An arginine in the middle of three in a row marks this site on a beta-glucosidase from Luteococcus, possibly a single domain of the enzyme. It lies in a basic loop near the end of the chain, and an 81-residue minibinder spans that loop and the nearby helices. All structures and binding effects here are predicted by computation; none has been measured at the bench.

Target: MKSTNYTSTFIAVAEDCPAINAQIPQAASKGPTIASLQHELLSGRPYELTSDDLIFRVHALRKGLDPDDGEARAAFFSTSQACLRSSPLAKRYGWALHHEADGRVALVGLGSELHDELSRDASLTQTRALRSRRRAAS

Starting binder: QKSPSGFYGSDPEAMKKIAKKNLPGISDSLASLLVKAFREAGVDLEKTVEDAVEYLMKNSGKSEDEAWKLWEKFVDALDNQ

A model of the two together, with the target as the first chain:
């Protein structure tokens, strides 16, 4: 079994995130997106879900699986899954992600005082969401 | 029961279909390489996007400019899922 959980970790927005402030992703005309589902599940409920809980729940919702199905969850994590560094929330919408010591996750919006505090917190593992764009030549 | 199945945005077969739909004309093998590069970059906190693009260049023969264009289009397509 392979986990996406991290502890005491701050995932900063991507270096090339286009958002200046946190933005609420909208569902597409054909239904919810990965971003809108992740935002809906985390917004207003800070530190209730681990990364694994979030990622599996989005998977279950999109596949029509029971999110409490332990066998489906075990099968899902039998292969490596991308962590929240790949989340469009952090890559495009200006939402950093904070994993607490017990692995529970909260959204932390660009432009907030909490974002500034956590981004400077040396007790946290500091990493960034994956860039989408090539760096300009320097 | 086939591996890998699972998370829609990280399911390799779903990602491959997204690549082929959104980057018309790419080969099946190139789509598979894109999916592998993306998944490996996202699995490890120490991996970088540069590692993914280098993997694409090395295994496809694409130039750096071409590999970055493919990466950027693929990531945009994934982020809109």
């Amino acid at each position: 079994m392979k986990s996406t959980n991290y502890t005491s970790t701050f995932i900063a927005v991507a270096e090339d995130c286009p958002a200046i402030n946190a933005q609420i992703p909208q569902a597409a005309s054909k239904g919810p997106t990965i971003a809108s589902l992740q935002h809906e599940l985390l917004s207003g409920r800070p530190y209730e879900l681990t990364s694994d809980d979030l990622i599996f729940r989005v998977h279950a919702l999109r596949k029509g699986l029971d999110p409490d199905d332990g066998e489906a969850r075990a099968a899902f994590f039998s292969t490596s899954q991308a962590c929240l560094r790949s989340s469009p929330l952090a890559k495009r919408y200006g939402w950093a992600l904070h994993h607490e010591a017990d692995g529970r996750v909260a959204l932390v919006g660009l432009g907030s005082e909490l974002h500034d505090e956590l981004s400077r917190d040396a007790s946290l593992t500091q990493t960034r969401a994956l860039r989408s764009r090539r760096r300009a030549a320097s | 029961q086939k591996s890998p199945s699972g998370f829609y945005g990280s399911d390799p077969e779903a990602m491959k279909k997204i690549a082929k739909k959104n980057l018309p004309g790419i080969s099946d093998s190139l789509a598979s390489l894109l999916v592998k590069a993306f998944r490996e970059a996202g699995v490890d906190l120490e991996k970088t996007v540069e590692d993914a693009v280098e993997y694409l260049m090395k295994n496809s023969g694409k130039s750096e400019d071409e590999a970055w264009k493919l990466w950027e289009k693929f990531v945009d397509a994934l982020d809109n899922q």

At the outset, the binder's third and fourth helices bring acidic side chains to the target's Arg131, Arg133, Arg134 and Arg135, and to Lys91 and Arg92. Its second helix and the following loop lie along the target's Ser80 to Ser86, while its N-terminal loop reaches the helix carrying His59.

The first round tries K47E in the loop after the binder's second helix, where the lysine makes a backbone hydrogen bond to the target's Arg85. The modelled interface is about as stable as before, and the starting design stays. Glu47 finds no lasting partner, and the binder's Leu45 leaves Arg85 while its Tyr8 settles against the target's Ile34. These changes may roughly cancel.

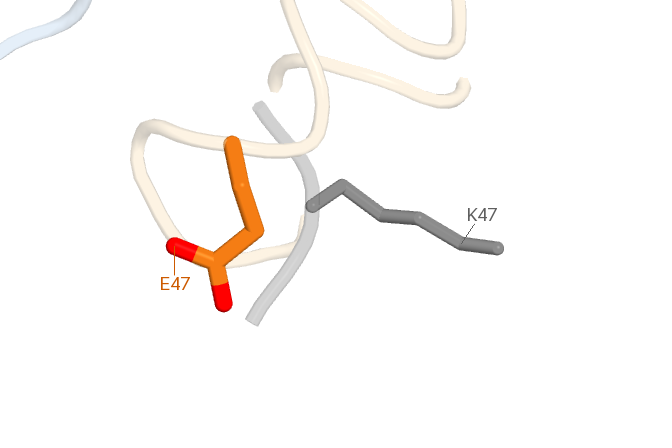
K47E, with the old binder laid onto the new pose, the old side chain gray and the new one orange; target residues, blue in these close-ups, are too distant to appear. These views use one predicted model apiece and draw its polar contacts as dashes; a bond that most other predictions lack is treated as absent in the text.

Next come F7S and W68E. The binder's Phe7 rests on the target's Ile34, Val58 and His59, and Trp68, in the fourth helix, lies against the target's Arg133 and Arg134. Together the edits are predicted to impair binding severely, and both are dropped. No reliable pose emerges. Losing aromatic surface at both ends of the interface is a plausible cause, though either edit could be responsible.

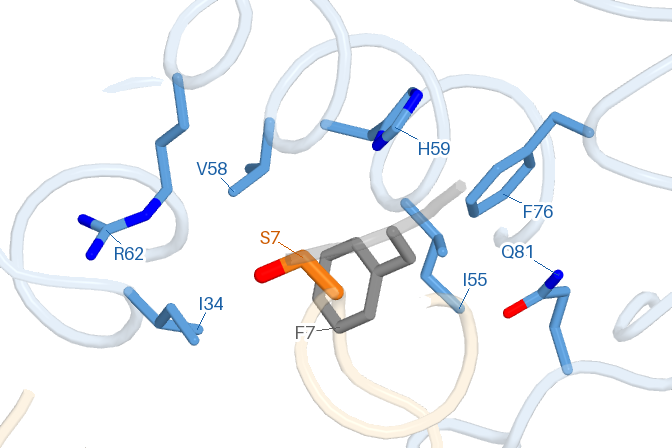
F7S, laid onto the earlier pose, near the target's Ile34, Val58 and His59.

E72K and D79Q both alter the fourth helix. Glu72 lies against the target's Arg133 and hydrogen-bonds to the backbone of Arg134, while Asp79 forms salt bridges with the target's Lys91 and Arg92. The binder bearing them is predicted to fall far short of the best design so far, and cannot be placed with confidence. Removing two negative charges and adding a positive one probably suits this basic surface poorly.

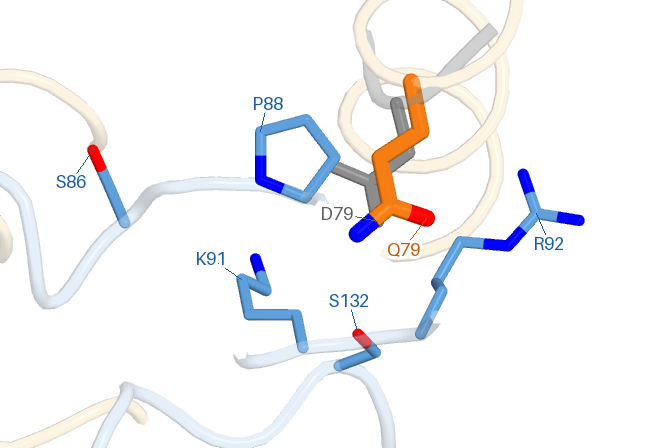
D79Q beside the target's Pro88, Lys91 and Arg92.

The following round pairs E50Q with Q81H. Glu50, in the third helix, bridges to the target's Arg131 and Arg135, and the binder's terminal Gln81 makes backbone hydrogen bonds with the target's Ile34 and Arg62. With these edits, the modelled binder engages the target less readily, so neither is kept. Gln50 holds no steady contact, and His81 retains only the bond to Arg62. The pose shifts, separating the binder's Asp11 from the target's Lys63, and Leu45 from the target's Arg85 and Thr127. The lost salt bridges are a likely part of the cost.

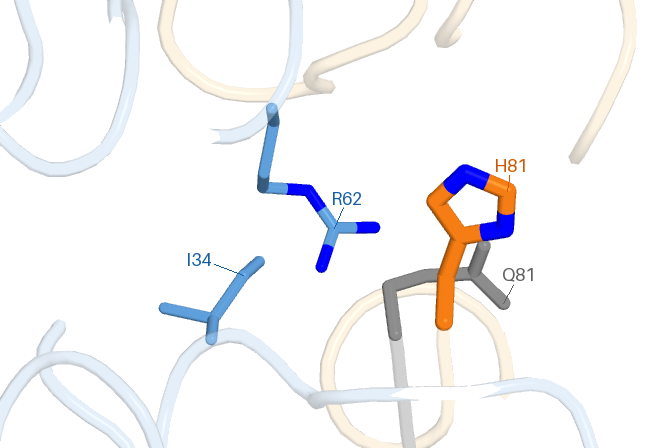
Q81H with the target's Ile34 and Arg62.

F7M and E72D change the binder's ring on Ile34, Val58 and His59 and its glutamate at Arg133 and Arg134. The pair sharply weakens predicted binding and is discarded, with no dependable pose to inspect. Methionine stays hydrophobic and aspartate stays acidic, which suggests that shape or reach matters at one or both positions.

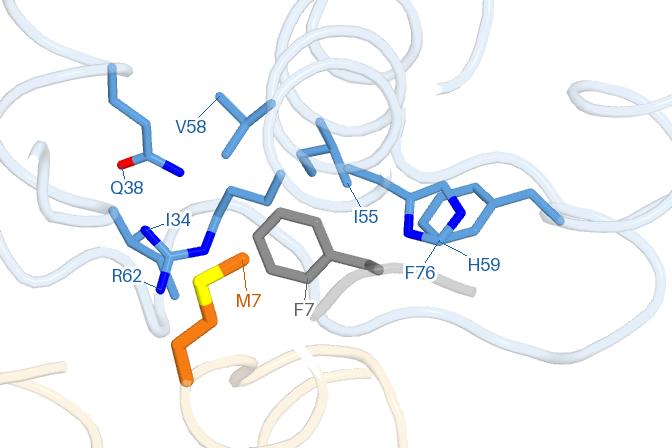
F7M, laid onto the earlier pose, near the target's Ile34, Val58 and His59.

W68F and E72Q then change neighbouring turns of the fourth helix, where both original residues contact the target's Arg133 and Arg134. The computed interface is much less stable, and the starting design stands. The binder has no convincing placement. A smaller ring offers the arginines less surface, and an amide offers no countercharge, but the two effects cannot be separated.

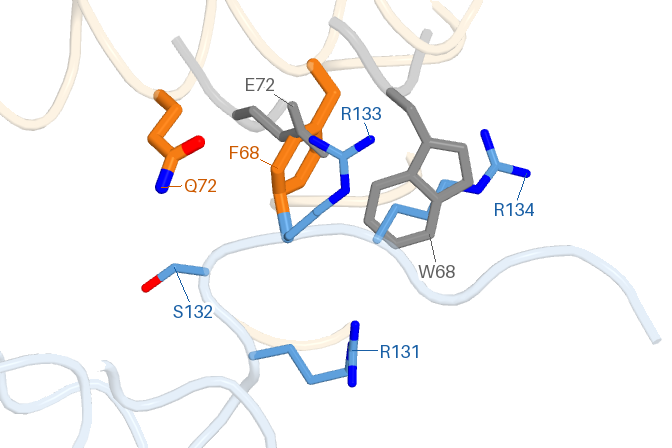
W68F and E72Q along the target's Arg131 to Arg134.

Now come P4N and L45T, both in binder loops. Pro4 has no steady contact, whereas Leu45 sits against the target's Tyr6, Arg85 and Thr127. Introduced together, they improve predicted binding, and this becomes the best design so far. Asn4 also stays clear of the target, Thr45 only grazes Tyr6 and Arg85, and the binder's Tyr8 gains contact with the target's Ile34. The contacts do not readily explain the gain.

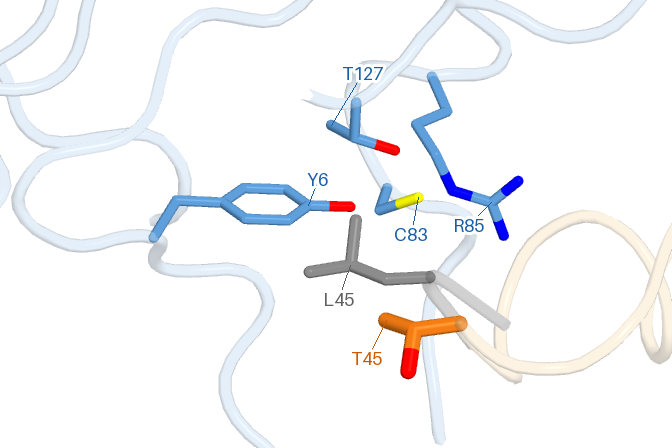
L45T among the target's Tyr6, Cys83, Arg85 and Thr127.

On that background come R39K and D79N. Arg39, in the second helix, hydrogen-bonds to the backbone of the target's Ser80; Asp79 lies against the target's Pro88 and Arg92 and pairs with Lys91 and Arg92. This binder is predicted to underperform the best design so far and is set aside. Lys39 merely rests on Ser80. Asn79 still touches Arg92 and hydrogen-bonds to the target's Lys91 and Ser132, but its salt bridges are gone, as is the one from the binder's Asp76 to Arg92. Neutral hydrogen bonds seem an incomplete substitute for charge, although R39K may contribute.

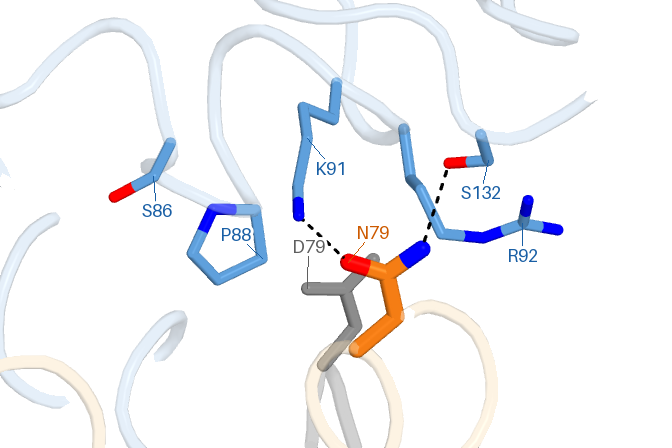
D79N near the target's Lys91, Arg92 and Ser132.

E64D and E72D each shorten an acid on the fourth helix. Glu64 forms a salt bridge with the target's Arg134, and Glu72 contacts Arg133 and the Arg134 backbone. The binder is now expected to bind far less readily, and the edits are left behind. No trustworthy pose is found. Since charge is unchanged, shorter reach or aspartate's poorer fit in a helix may be responsible.

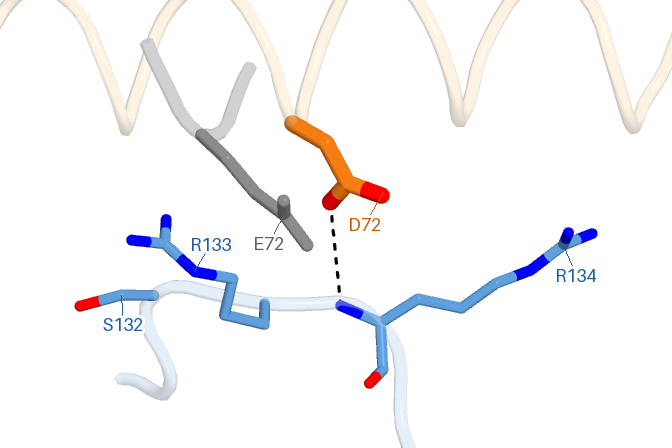
E72D beside the target's Ser132, Arg133 and Arg134.

D79Q returns on its own, replacing the binder's aspartate at Pro88, Lys91 and Arg92. It greatly weakens predicted binding, leaves no credible pose and is not kept. This isolates position 79: a longer, neutral side chain is enough to upset the model, presumably because it cannot pair with those basic residues as aspartate does.

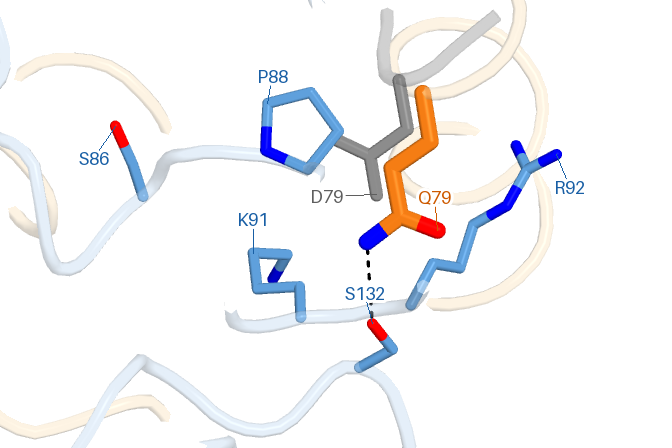
D79Q facing the target's Pro88, Lys91 and Arg92.

The next round combines F7A and D79E. In the best design so far, Phe7 has no steady target contact, while Asp79 retains its bridges to the target's Lys91 and Arg92. The predicted interface is far less stable, with the binder's position unresolved, and both edits are dropped. Glutamate may overshoot despite having the same charge, but Phe7 could also matter to the binder's own structure.

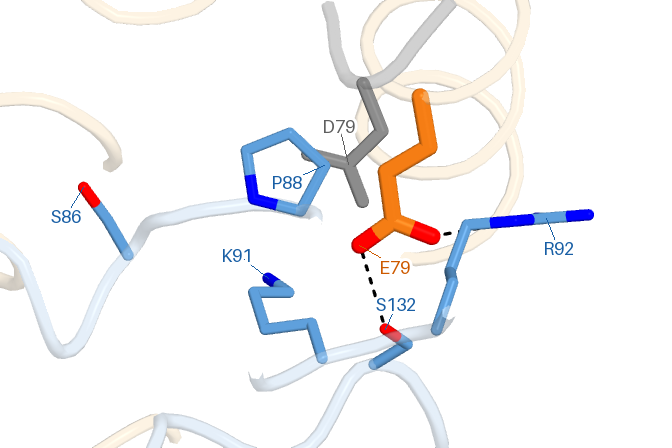
D79E with the target's Pro88, Lys91 and Arg92.

D79W puts an indole where the binder's carboxylate meets Lys91 and Arg92. Introduced alone, it severely impairs modelled binding and is discarded. There is no reliable pose. Taken with the other substitutions here, this suggests a need for both small size and negative charge.

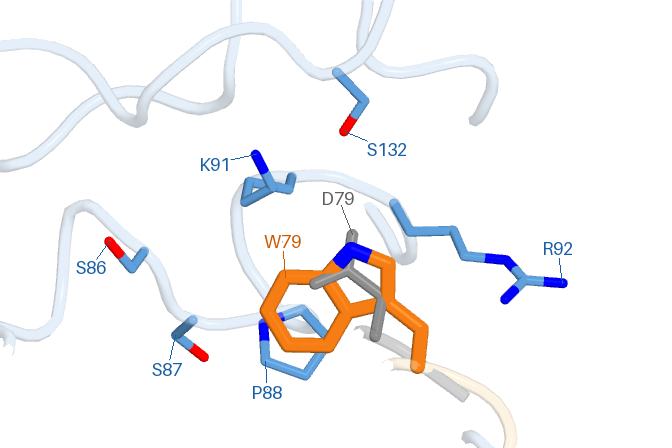
D79W near the target's Ser86, Pro88, Lys91 and Arg92.

F7T and V49D follow. Phe7 still lacks a steady partner, and Val49, in the third helix, nestles against the target's Leu130 and Arg131. The binder bearing both is predicted to do much worse than the best design so far, which stays. Its placement is uncertain. A carboxylate against leucine could be costly even with arginine nearby, though the loss of Phe7 again clouds the reading.

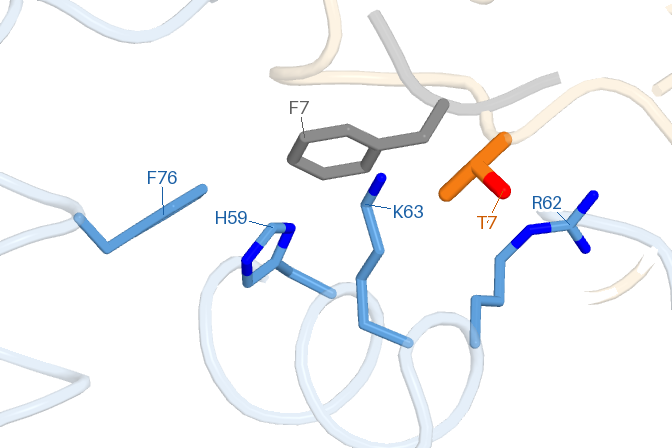
F7T near the target's His59, Arg62, Lys63 and Phe76.

Then come G42S and E46Q. Gly42, late in the second helix, shares a backbone hydrogen bond with the target's Cys83, and Glu46, in the next loop, has no steady contact. The binder is now predicted to bind more readily, and both edits go forward. Ser42 keeps that bond and adds contact with the target's Ala82, while the binder's Ser10 reaches the target's Phe76. Gln46 remains unengaged. Serine may fill a small gap, but its share of the gain is not isolated.

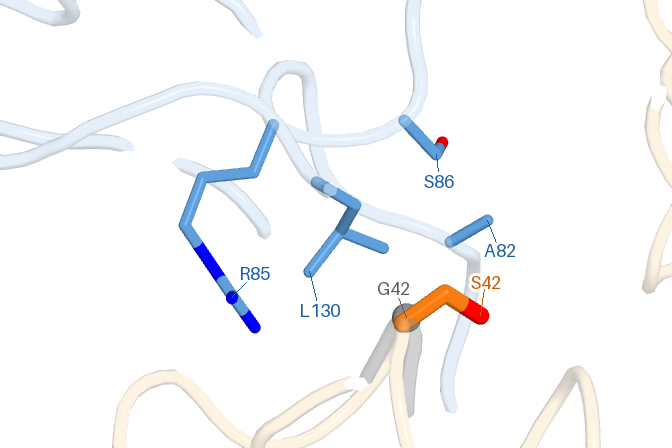
G42S among the target's Ala82, Arg85, Ser86 and Leu130.

G6S changes a glycine in the binder's N-terminal loop that just brushes the target's His59 and Lys63. It has essentially no effect on predicted binding and is not carried forward. Ser6 makes no lasting contact, so there was probably little here to lose.

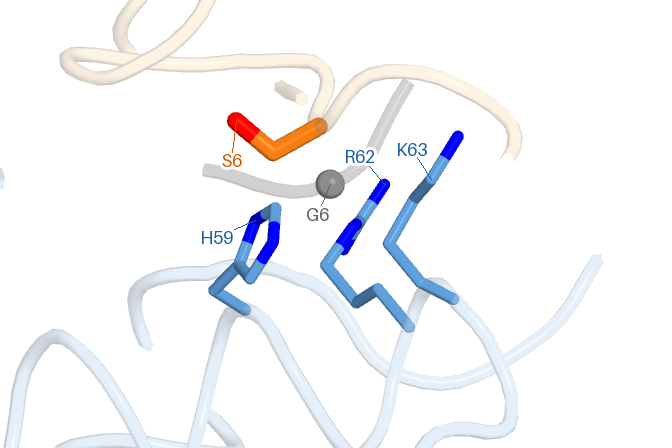
G6S near the target's His59, Arg62 and Lys63.

V75T alters a fourth-helix valine resting on the target's Ser132. The modelled interface is more stable, making this the best design so far. Thr75 only skims the target's Lys91 and Ser132, but its neighbours adjust. The binder's Trp71 now lies on Ser132 and hydrogen-bonds to the backbone of the target's Arg131, and Glu72 exchanges its bond to the Arg134 backbone for a salt bridge with Arg133. Swapping a methyl for a hydroxyl may let this polar loop settle better against the helix.

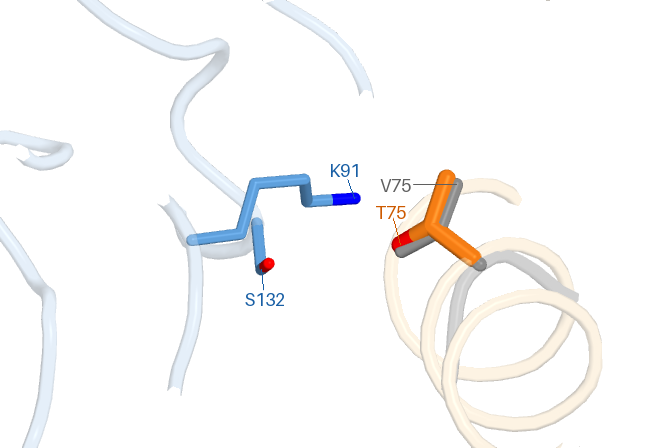
V75T beside the target's Lys91 and Ser132.

T45P and K47Q revisit the loop after the second helix, where Thr45 now rests on the target's Tyr6 and Lys47 makes its backbone bond to Arg85. Together they improve predicted binding and are kept. Pro45 lies against the target's Thr127 with a backbone hydrogen bond to it, and Gln47 preserves the bond to Arg85. The pose shifts: the binder's Phe7 meets the target's Gly31, and Tyr8 and Ser10 make backbone bonds to Arg62 and His59. In exchange, Tyr8 leaves Ile34, Asp11 loses its bridge to Lys63, and Ser42 loses its backbone-to-backbone bond with Cys83. Proline may stiffen the loop in a useful shape, though the credit belongs to the pair.

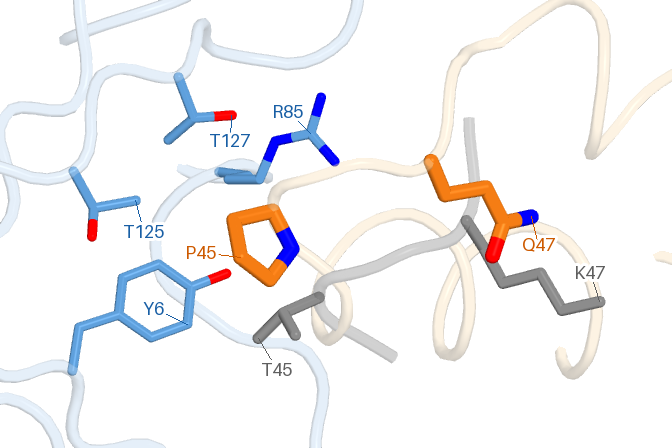
T45P and K47Q with the target's Tyr6, Arg85, Thr125 and Thr127.

Y8F and T48E are next. The binder's Tyr8 has its backbone bond to the target's Arg62, and Thr48, just before the third helix, has no steady partner. This binder is predicted to lag far behind the best design so far and is dropped. Glu48 makes no lasting contact, and Phe8 lies on the target's Ile34 in a shifted pose. Ser42 regains its backbone-to-backbone bond with Cys83, but the binder's Phe7 leaves Gly31, and Ser10 and Asp11 leave His59. The displaced N-terminal loop may contribute, though the contacts do not fully explain so large a loss.

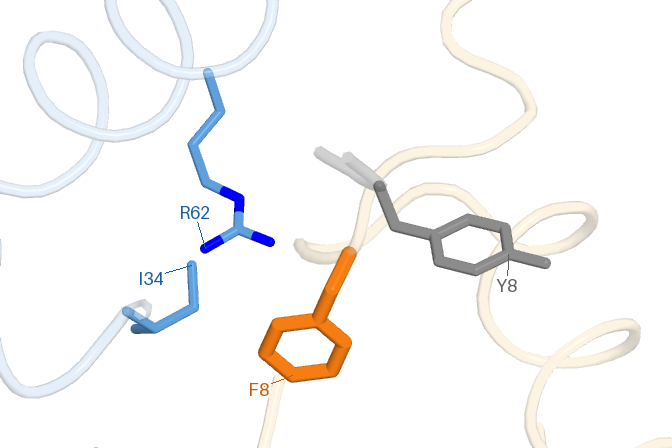
Y8F with the target's Ile34 and Arg62.

S5F and F38Q change a loop serine that grazes the target's Lys63 and a second-helix phenylalanine seated on the target's Ser86 and Leu130. The binder is expected to bind much less readily, and neither edit is retained. Neither new residue holds a steady contact. The pose moves, drawing the binder's Phe7 and Tyr8 away from Arg62 and onto Ile34. Losing the ring against Leu130 is a plausible cause, although the added bulk at position 5 could share the blame.

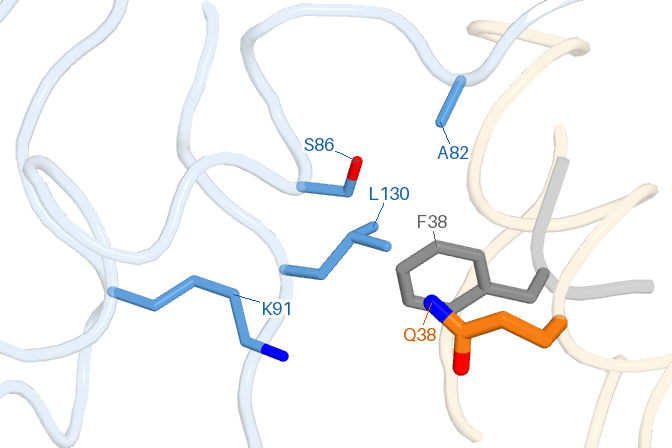
F38Q among the target's Ala82, Ser86, Lys91 and Leu130.

The best design overall carries P4N, G42S, L45P (by way of threonine), E46Q, K47Q and V75T. It is predicted to bind far better than the starting binder, with a confidently modelled interface.

Final binder: QKSNSGFYGSDPEAMKKIAKKNLPGISDSLASLLVKAFREASVDPQQTVEDAVEYLMKNSGKSEDEAWKLWEKFTDALDNQ

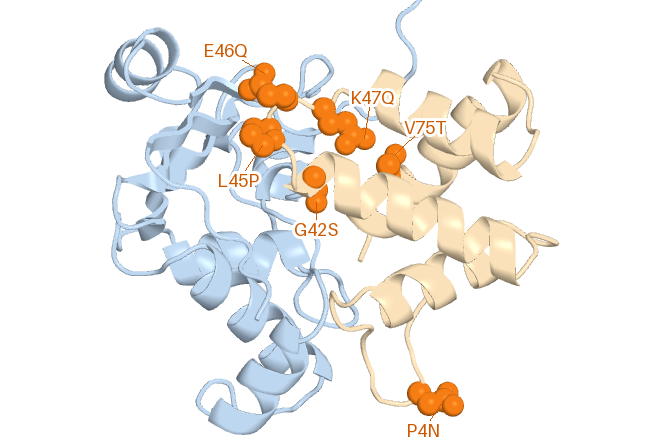
The final complex, with the target pale blue, the binder pale orange and the side chains that differ from the start as orange spheres.

For this target, the predictions favor acidic side chains of suitable length facing its basic residues. The clearest case is the binder's Asp79 at Lys91 and Arg92, where every replacement, alone or paired, lowers predicted binding. They also favor keeping Glu50, Glu64 and Glu72 along the target's Arg131 to Arg135, with Trp68 against Arg133 and Arg134, though that evidence comes from paired edits. The binder's Asp65 and Asp76 add salt bridges but remain untested, and threonine is preferred to valine at position 75.

Around the target's Leu130, the models favor nonpolar cover from the binder's Phe38 and Val49. Near the target's Cys83, Arg85 and Thr127, they favor backbone hydrogen bonding from a stretch carrying Ser42, Pro45 and Gln47. Phe7 and Tyr8 appear worth keeping, although their contacts vary and neither was edited alone. The changes to avoid, on these predictions, are neutralizing, reversing or resizing the interface acids, shrinking the aromatic side chains, and putting polar groups against Leu130.